Side-chain changes in a nanobody against a LysR family regulator

The target was a LysR family transcriptional regulator from Gammaproteobacteria.

Target sequence: MNLTIRQFRAFLAVADLRSFTAASKYLCITQGAVSGLINEMESQMEVSLFDRTSRVVKLSPDGEKFLPAAMRVVEEFQRAENYARDLKEIKKSLVRVVGAPQPIDRKSV

Starting nanobody, numbered sequentially along the chain: QVQLQESGGGLVQAGGSLRLSCAASGNTSIIRRTGWYRQAPGKEREFVAAIYTDGDTYYADSVKGRFTISRDNAKNTVYLQMNSLKPEDTAVYYCASLLVAYWGQGTQVTVSS

Backbone model:
Amino acid sequence: MNLTIRQFRAFLAVADLRSFTAASKYLCITQGAVSGLINEMESQMEVSLFDRTSRVVKLSPDGEKFLPAAMRVVEEFQRAENYARDLKEIKKSLVRVVGAPQPIDRKSV
Amino acid sequence: QVQLQESGGGLVQAGGSLRLSCAASGNTSIIRRTGWYRQAPGKEREFVAAIYTDGDTYYADSVKGRFTISRDNAKNTVYLQMNSLKPEDTAVYYCASLLVAYWGQGTQVTVSS
């Protein structure tokens, strides 16, 4: 199984917006690309994450069960990116402020 | 940019009731779905209930008929009314919004037999 952060982000966007078109606008990719990300994710997991038979796209029971895990993945990925960005800023600050290291800021951005 | 704060937990006897609150602050206009989740010791966080801004609600089977999720748009607060509480409802309860992916510290609910 090889799930990607792009698939997780697409999953959360479709769940929140209940529309592949609205999710595509939010993600700045095509609706076909969003559909492809979700279809690939569902194929690898061998479950349906959305019920597409109703007027409104909504999470399936398996989608609801998976949602907390997906939220944690996206949250932790964002935290890692923020930490990486903070490491870069600390390096710049040390170069600009001679001899004065600064502590890493642990707030989310 | 959005902060969610859970409150209303406590110790209650089986058969009792509690109301949890999830107060939102910051850029609350981007919230479309608010969910309640719970985590008992040694278990994964599980879905309890969710509400969309258009009023649609969803419940886990284990809580249907006992729990009611609602929102007060003027206060930017989502409530979880928990009735007929059972010891298996004991957990830390979290609220979260999807695209902000925010988890607070939660509020402890303990149901004694």
């Amino acid at each position: 199984m090889n799930l990607t952060i792009r698939q997780f982000r697409a999953f959360l966007a479709v769940a929140d917006l209940r529309s592949f078109t609205a999710a595509s606008k939010y993600l700045c990719i095509t609706q076909g690309a969003v559909s492809g990300l979700i279809n690939e994710m569902e194929s690898q997991m061998e479950v349906s994450l959305f019920d597409r038979t109703s007027r409104v796209v909504k999470l399936s029971p398996d989608g609801e069960k998976f949602l907390p895990a997906a939220m944690r993945v996206v949250e932790e990925f964002q935290r890692a990116e923020n930490y990486a960005r903070d490491l870069k800023e600390i390096k710049k600050s040390l170069v600009r402020v001679v001899g004065a290291p600064q502590p890493i800021d642990r707030k989310s951005v | 940019q959005v902060q969610l704060q859970e409150s209303g937990g406590g110790l209650v006897q089986a058969g009792g009731s509690l109301r949890l609150s999830c107060a939102a602050s910051g850029n609350t206009s981007i919230i479309r779905r608010t969910g309640w989740y719970r985590q008992a010791p040694g278990k994964e966080r599980e879905f309890v209930a969710a509400i969309y801004t258009d009023g649609d609600t969803y419940y886990a089977d284990s809580v249907k008929g006992r729990f009611t999720i609602s929102r007060d748009n003027a206060k930017n607060t989502v409530y979880l009314q928990m009735n007929s509480l059972k010891p298996e409802d004991t957990a830390v309860y979290y609220c979260a919004s999807l695209l902000v992916a925010y988890w607070g510290q939660g509020t402890q609910v303990t149901v004694s037999s």

All structures described here, and all gains, losses and ties in binding, were computed rather than measured.

1. The Arg32→Asn + Thr53→Asp + Thr57→Pro + Ala101→Pro mutant was predicted to engage the target more strongly than the starting design did, and became the incumbent. In CDR1, Arg32 had rested against target Asp16 and Leu17. Asn32 instead hydrogen-bonded to Asp16, which also gained a backbone hydrogen bond from binder Arg33. CDR2 positions 53 and 57 made no steady contact before or after, and CDR3 position 101 only grazed the target. The new bonds may have helped, but no single change could be credited.

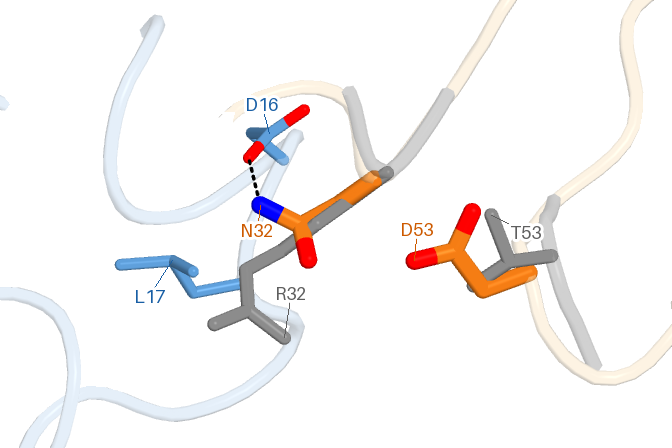
Arg32→Asn and Thr53→Asp with target Asp16 and Leu17, showing old side chains in gray, new ones in orange and target residues in blue. Each close-up shows one of several predicted models, with close polar atoms joined by dashes; some don't hold up in repeat predictions, and the text doesn't count them.

2. The modelled interaction between the target and the Ile30→Ser + Val100→Ser mutant was essentially unaffected, so the incumbent stayed. Neither position, in CDR1 and CDR3 respectively, held a lasting contact with either side chain, which probably explains why small polar replacements were tolerated.

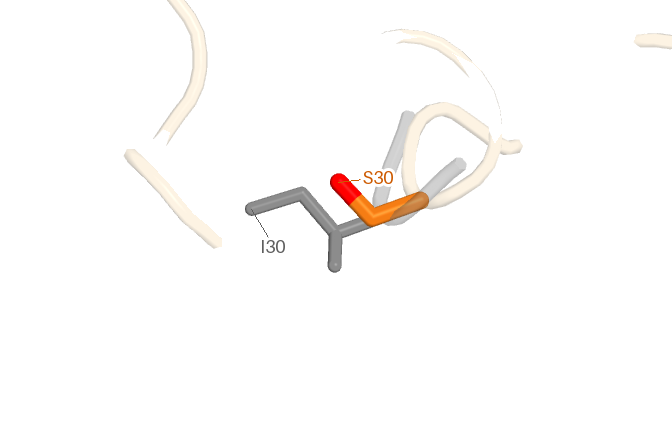
Ile30→Ser, with no target residue near enough to draw.

3. The Arg33→Leu + Asp56→Ser + Tyr58→Phe + Leu99→Ile mutant seemed, in the predictions, to bind far less strongly than the incumbent. Salt bridges disappeared between CDR1 Arg33 and target Glu64, and between CDR2 Asp56 and target Arg18. Binder Phe58 settled against target Leu59, Glu64 and Leu67, while CDR3 Ile99 kept the leucine's partners and added target Leu17. More packing evidently did not ensure improvement, though the harmful change could not be singled out.

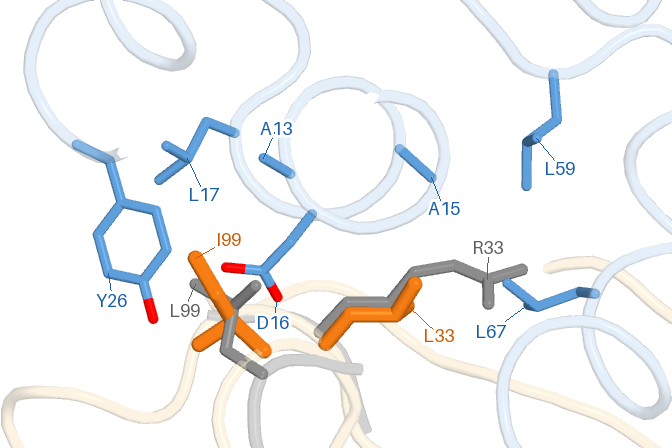
Leu99→Ile and Arg33→Leu among target Ala13, Asp16, Leu17, Tyr26 and Leu67.

4. By the model's reckoning, the Tyr52→Trp mutant was a much weaker binder than the incumbent. In CDR2, Tyr52 had hydrogen-bonded to the backbone of target Ala15 and lain against Asp16 and Arg18. Tryptophan still met Arg18 but bonded to the Asp16 backbone instead, and binder Asn32 lost its packing there. The larger ring probably could not reproduce the tyrosine's geometry.

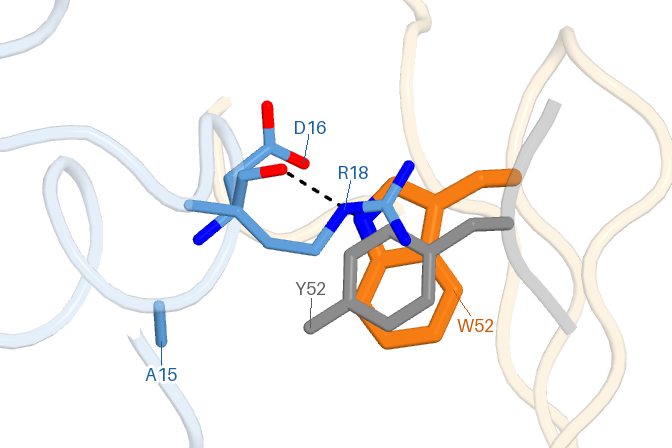
Tyr52→Trp beside target Ala15, Asp16 and Arg18.

5. The Pro101→Lys mutant showed about the same predicted binding and was not kept. Proline had skimmed target Val74 and Glu75, whereas lysine lay against Met71 and Glu75 without forming a salt bridge. Binder Arg33 lost its backbone bond to target Asp16, so gains and losses may have cancelled.

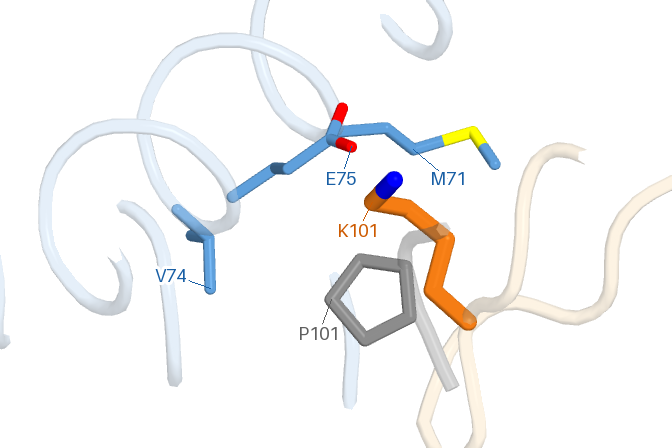
Pro101→Lys beside target Met71, Val74 and Glu75.

6. Under Arg33→Lys, computed binding was far worse. Lysine preserved the positive charge and the backbone bond to target Asp16, but not the salt bridge to target Glu64. A bridge appeared elsewhere, between binder Arg45 and target Glu75. Charge alone was apparently not what position 33 needed.

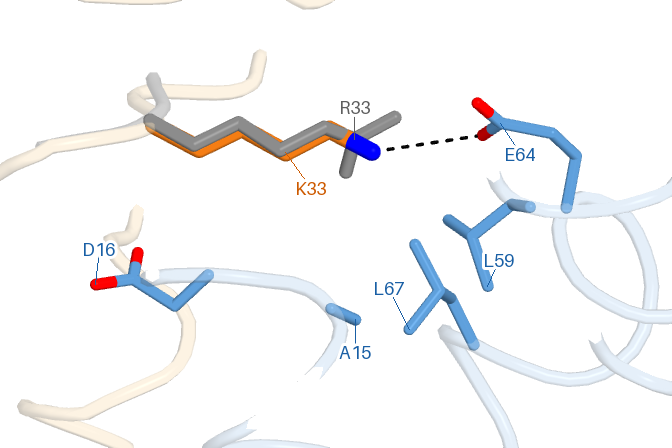
Arg33→Lys with target Asp16, Glu64 and Leu67.

7. The Tyr52→Phe mutant was predicted to engage the target far less strongly than the incumbent did. It could not be placed reliably, so its contacts were unknown. Because phenylalanine lacks only the hydroxyl, the result suggested that tyrosine's hydrogen bond to the target's Ala15 backbone mattered greatly.

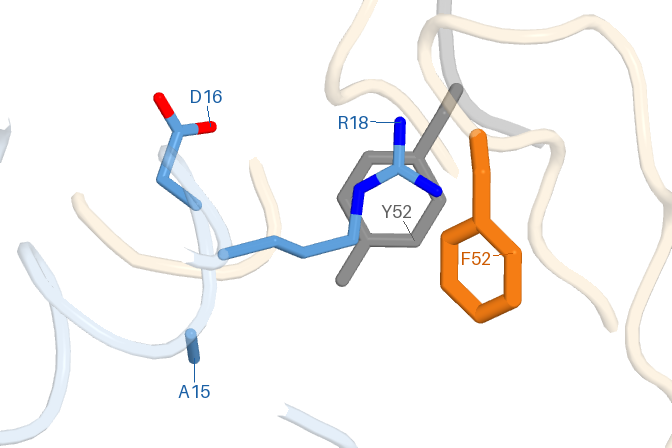
Tyr52→Phe laid onto the earlier design's pose, with target Ala15, Asp16 and Arg18.

8. The modelled interaction between the target and the Tyr52→Ala mutant suffered badly, and no dependable binding arrangement emerged. Alanine removed both the hydroxyl and the ring that had leaned on target Asp16 and Arg18, presumably leaving too little to hold this patch.

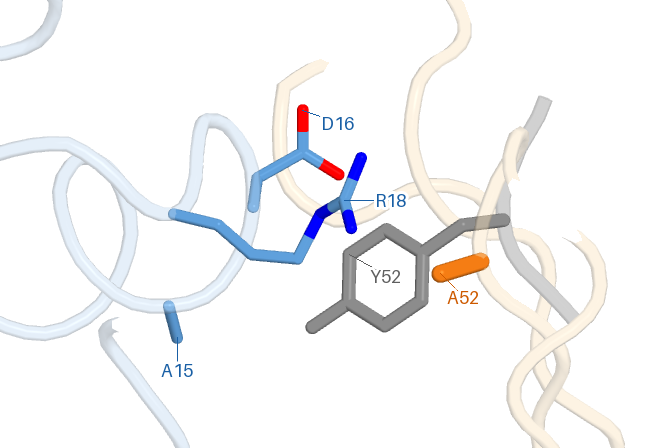
Tyr52→Ala near target Ala15, Asp16 and Arg18.

9. The Ile30→Ser + Tyr102→His mutant seemed, as modelled, to bind more strongly than the incumbent, and replaced it. In CDR3, Tyr102 had only brushed target Glu75 and Gln78, whereas histidine hydrogen-bonded to Glu75. Binder Arg45 and Trp103 gained packing against target Pro68, as did Pro101 against target Met71. Ser30 made no steady contact and had been part of a neutral pair earlier, making histidine the likelier contributor, although it was not tested alone.

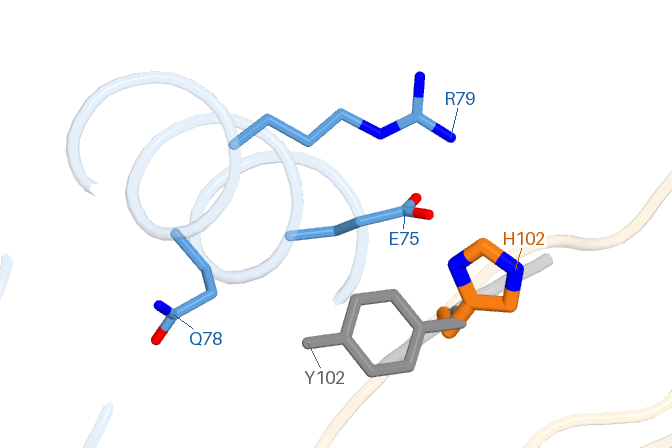
Tyr102→His beside target Glu75, Gln78 and Arg79.

10. By the model's reckoning, the Asn32→Phe + Leu99→Val mutant was a weaker binder than the new incumbent. Phe32 touched target Asp16 and Leu17 but could not supply asparagine's hydrogen bond. Leu99 had nestled among target Ala13, Asp16, Leu17 and Tyr26, a patch the shorter valine scarcely reached. Either loss could have been responsible.

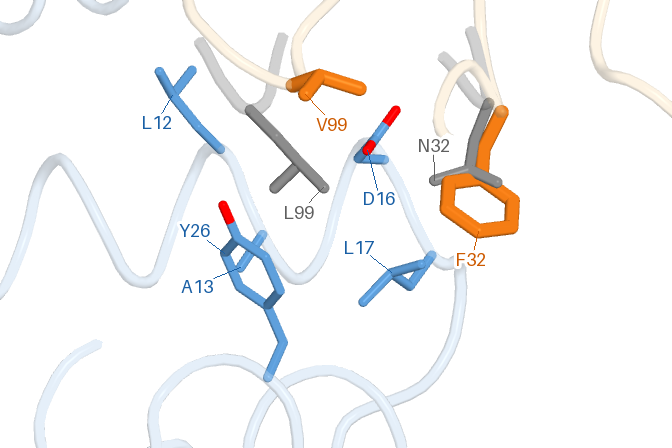
Leu99→Val and Asn32→Phe with target Leu12, Ala13, Asp16, Leu17 and Tyr26.

11. The Leu99→Tyr mutant showed much poorer predicted binding and gave no trustworthy complex. The space that leucine had occupied by target Ala13 and Tyr26 may have been too tight for a long, polar-tipped ring.

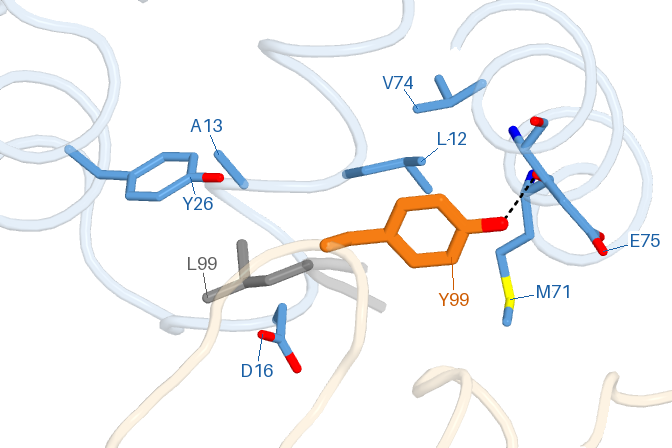
Leu99→Tyr with target residues including Leu12, Ala13, Asp16, Tyr26 and Met71.

12. Under Tyr52→Leu + Leu98→Ser, computed binding was far worse, and the binder's placement was uncertain. CDR3 Leu98 had spanned target Ala15, Asp16, Leu67 and Met71, a largely nonpolar surface that serine would be expected to cover poorly. Replacing Tyr52 had already proved costly alone, however, so serine's share was unclear.

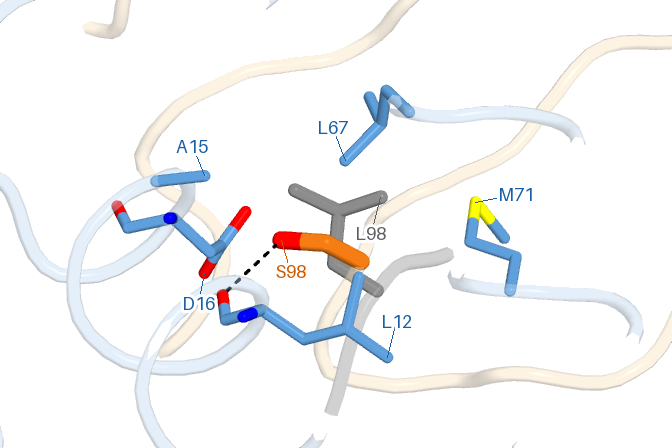
Leu98→Ser among target Leu12, Ala15, Asp16, Leu67 and Met71.

13. The Arg33→Tyr mutant was predicted to engage the target less strongly than the incumbent did. Tyrosine kept the backbone bond to target Asp16 and pressed against Asp16 and Leu67, but gave up the Glu64 salt bridge. The binder's framework residues Arg45 and Phe47 also lost their packing with target Pro68 and Glu64, hinting that the bulky ring disturbed the wider fit.

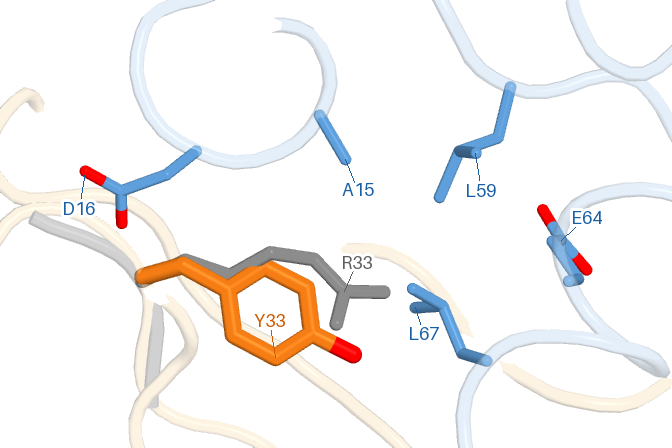
Arg33→Tyr with target Asp16, Glu64 and Leu67.

14. The modelled interaction between the target and the Ala96→Ile mutant suffered. At the base of CDR3, alanine had hardly reached target Met71. Isoleucine made fuller contact, but binder Arg45 came away from target Pro68. The branched side chain may have wedged the neighboring surfaces apart.

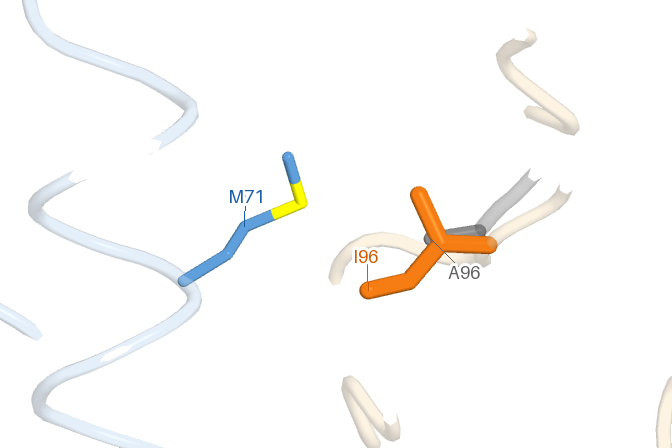
Ala96→Ile beside target Met71.

15. The Asp54→Glu + Asp56→Met mutant seemed, in the predictions, to bind far less strongly than the incumbent, and its position on the target was unresolved. Both CDR2 aspartates had formed salt bridges with target Arg18. Lengthening one and removing the other's charge plausibly disrupted that pairing, though their effects were not separated.

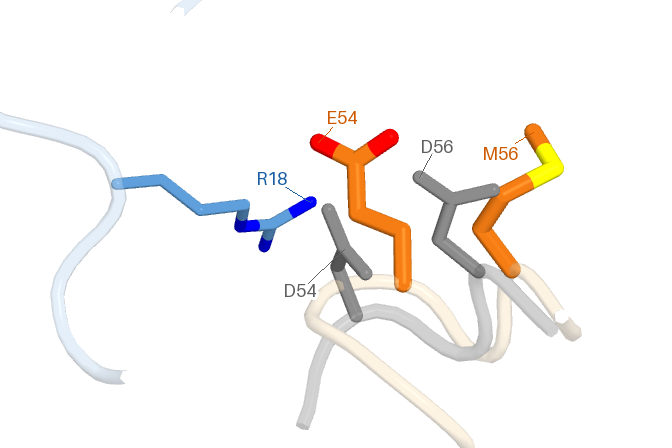
Asp56→Met and Asp54→Glu laid onto the earlier design's pose, with target Arg18.

16. By the model's reckoning, the Arg33→His mutant was a stronger binder than the incumbent, and took its place. Histidine only grazed target Asp16, giving up both the backbone bond and the Glu64 salt bridge. Elsewhere, binder Asp53 gained a bridge to target Arg18, Phe47 met target Leu67, and Tyr58 met target Leu59. The compact ring perhaps let these neighbors settle closer. Loss of the Glu64 bridge therefore could not by itself explain the setbacks with lysine, tyrosine or the leucine-containing mutant.

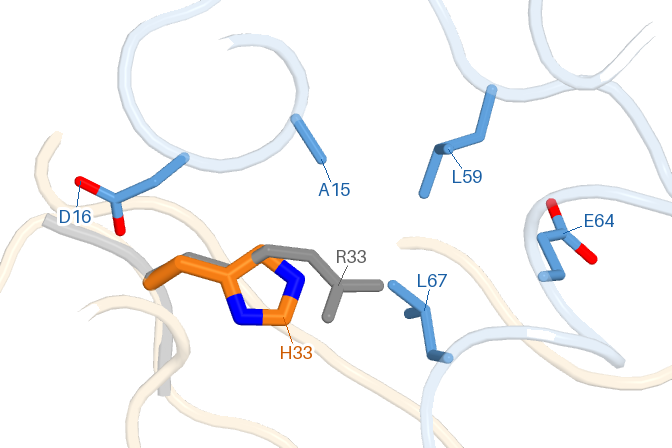
Arg33→His with target Asp16, Leu59, Glu64 and Leu67.

17. The Asp53→Pro + Asp54→Glu + Tyr59→Leu + Ala96→Arg mutant showed much poorer predicted binding. In CDR2, Pro53 lost the bridge to target Arg18, Glu54 retained its own, and Leu59 lost tyrosine's faint touch on target Glu64. Binder Arg96 lay against target Met71 and bridged to Glu75, but framework contacts shifted, with Tyr37 and Arg45 leaving target Pro68. Bulk at position 96 or the missing acid at 53 may have contributed, but neither was isolated here.

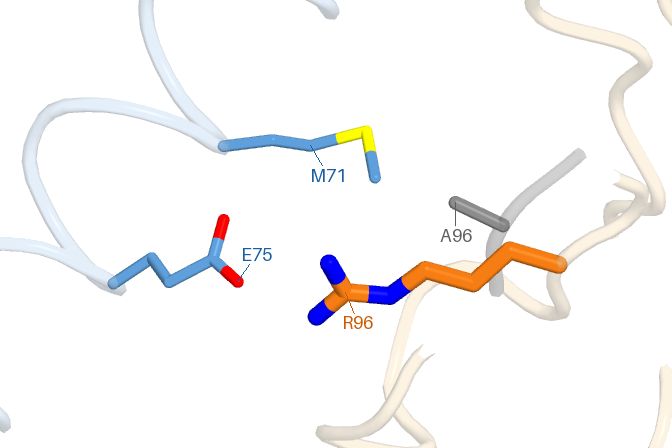
Ala96→Arg beside target Met71 and Glu75.

18. Under Leu98→Val, computed binding was far worse. Leucine had contacted target Ala15, Asp16 and Met71, whereas valine met Leu12, Asp16 and Leu67. Binder Arg45 and Phe47 lost their hold on target Pro68 and Leu67, respectively. Since both side chains are hydrophobic, leucine's reach and shape probably made the difference.

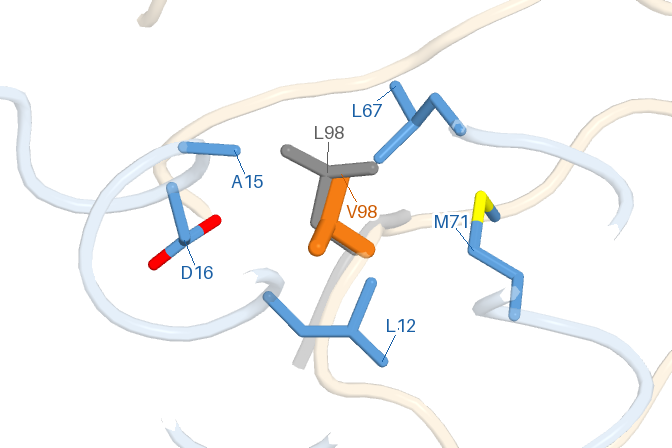
Leu98→Val among target Leu12, Ala15, Asp16, Leu67 and Met71.

The best design overall was mutant 16, which carried Ile30→Ser + Arg32→Asn + Arg33→His + Thr53→Asp + Thr57→Pro + Ala101→Pro + Tyr102→His. Its interface was modelled with confidence, and it was predicted to bind far better than the starting nanobody.

Final sequence: QVQLQESGGGLVQAGGSLRLSCAASGNTSSINHTGWYRQAPGKEREFVAAIYDDGDPYYADSVKGRFTISRDNAKNTVYLQMNSLKPEDTAVYYCASLLVPHWGQGTQVTVSS

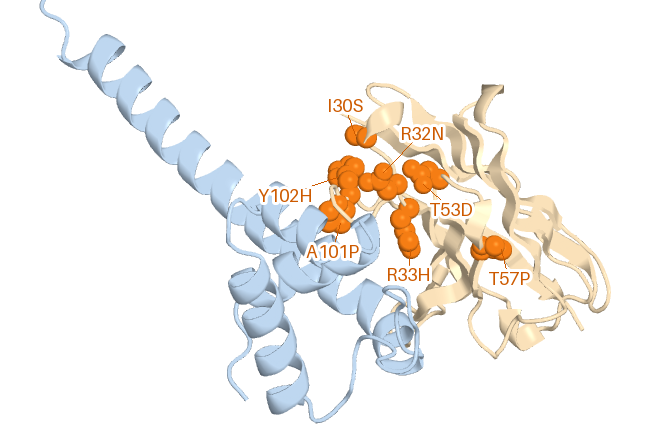
The whole final complex, with the target in pale blue, the binder in pale orange and side chains that differ from the start as orange spheres.

Around target Ala15, Asp16 and Arg18, the predictions favored precise polar chemistry. Binder position 52 called for tyrosine, whose hydroxyl could reach the target backbone, and every replacement tried fared much worse. The best design met target Arg18 with aspartates at 53, 54 and 56, and offered target Asp16 a hydrogen bond from Asn32. At binder position 33, histidine was preferred to arginine, lysine or tyrosine despite making little direct contact.

Along the target's helices, the predictions favored hydrophobic side chains of matching size: Leu98 between target Ala15 and Met71, Leu99 against target Leu12, Ala13 and Tyr26, and a small alanine at 96. Framework Tyr37, Arg45, Phe47 and Trp103 covered the target face from Glu64 to Glu75. Binder His102 accompanied a gain, although its hydrogen bond was not among the final contacts, and positions 30, 100 and 101 tolerated the alternatives tried.

The predictions argued against shortening either CDR3 leucine, enlarging position 96 or 99, and stripping acids from CDR2, though the evidence on those acids and on shortening Leu99 came only from combined changes. They also cautioned against adding a local contact at the expense of framework packing against target Pro68.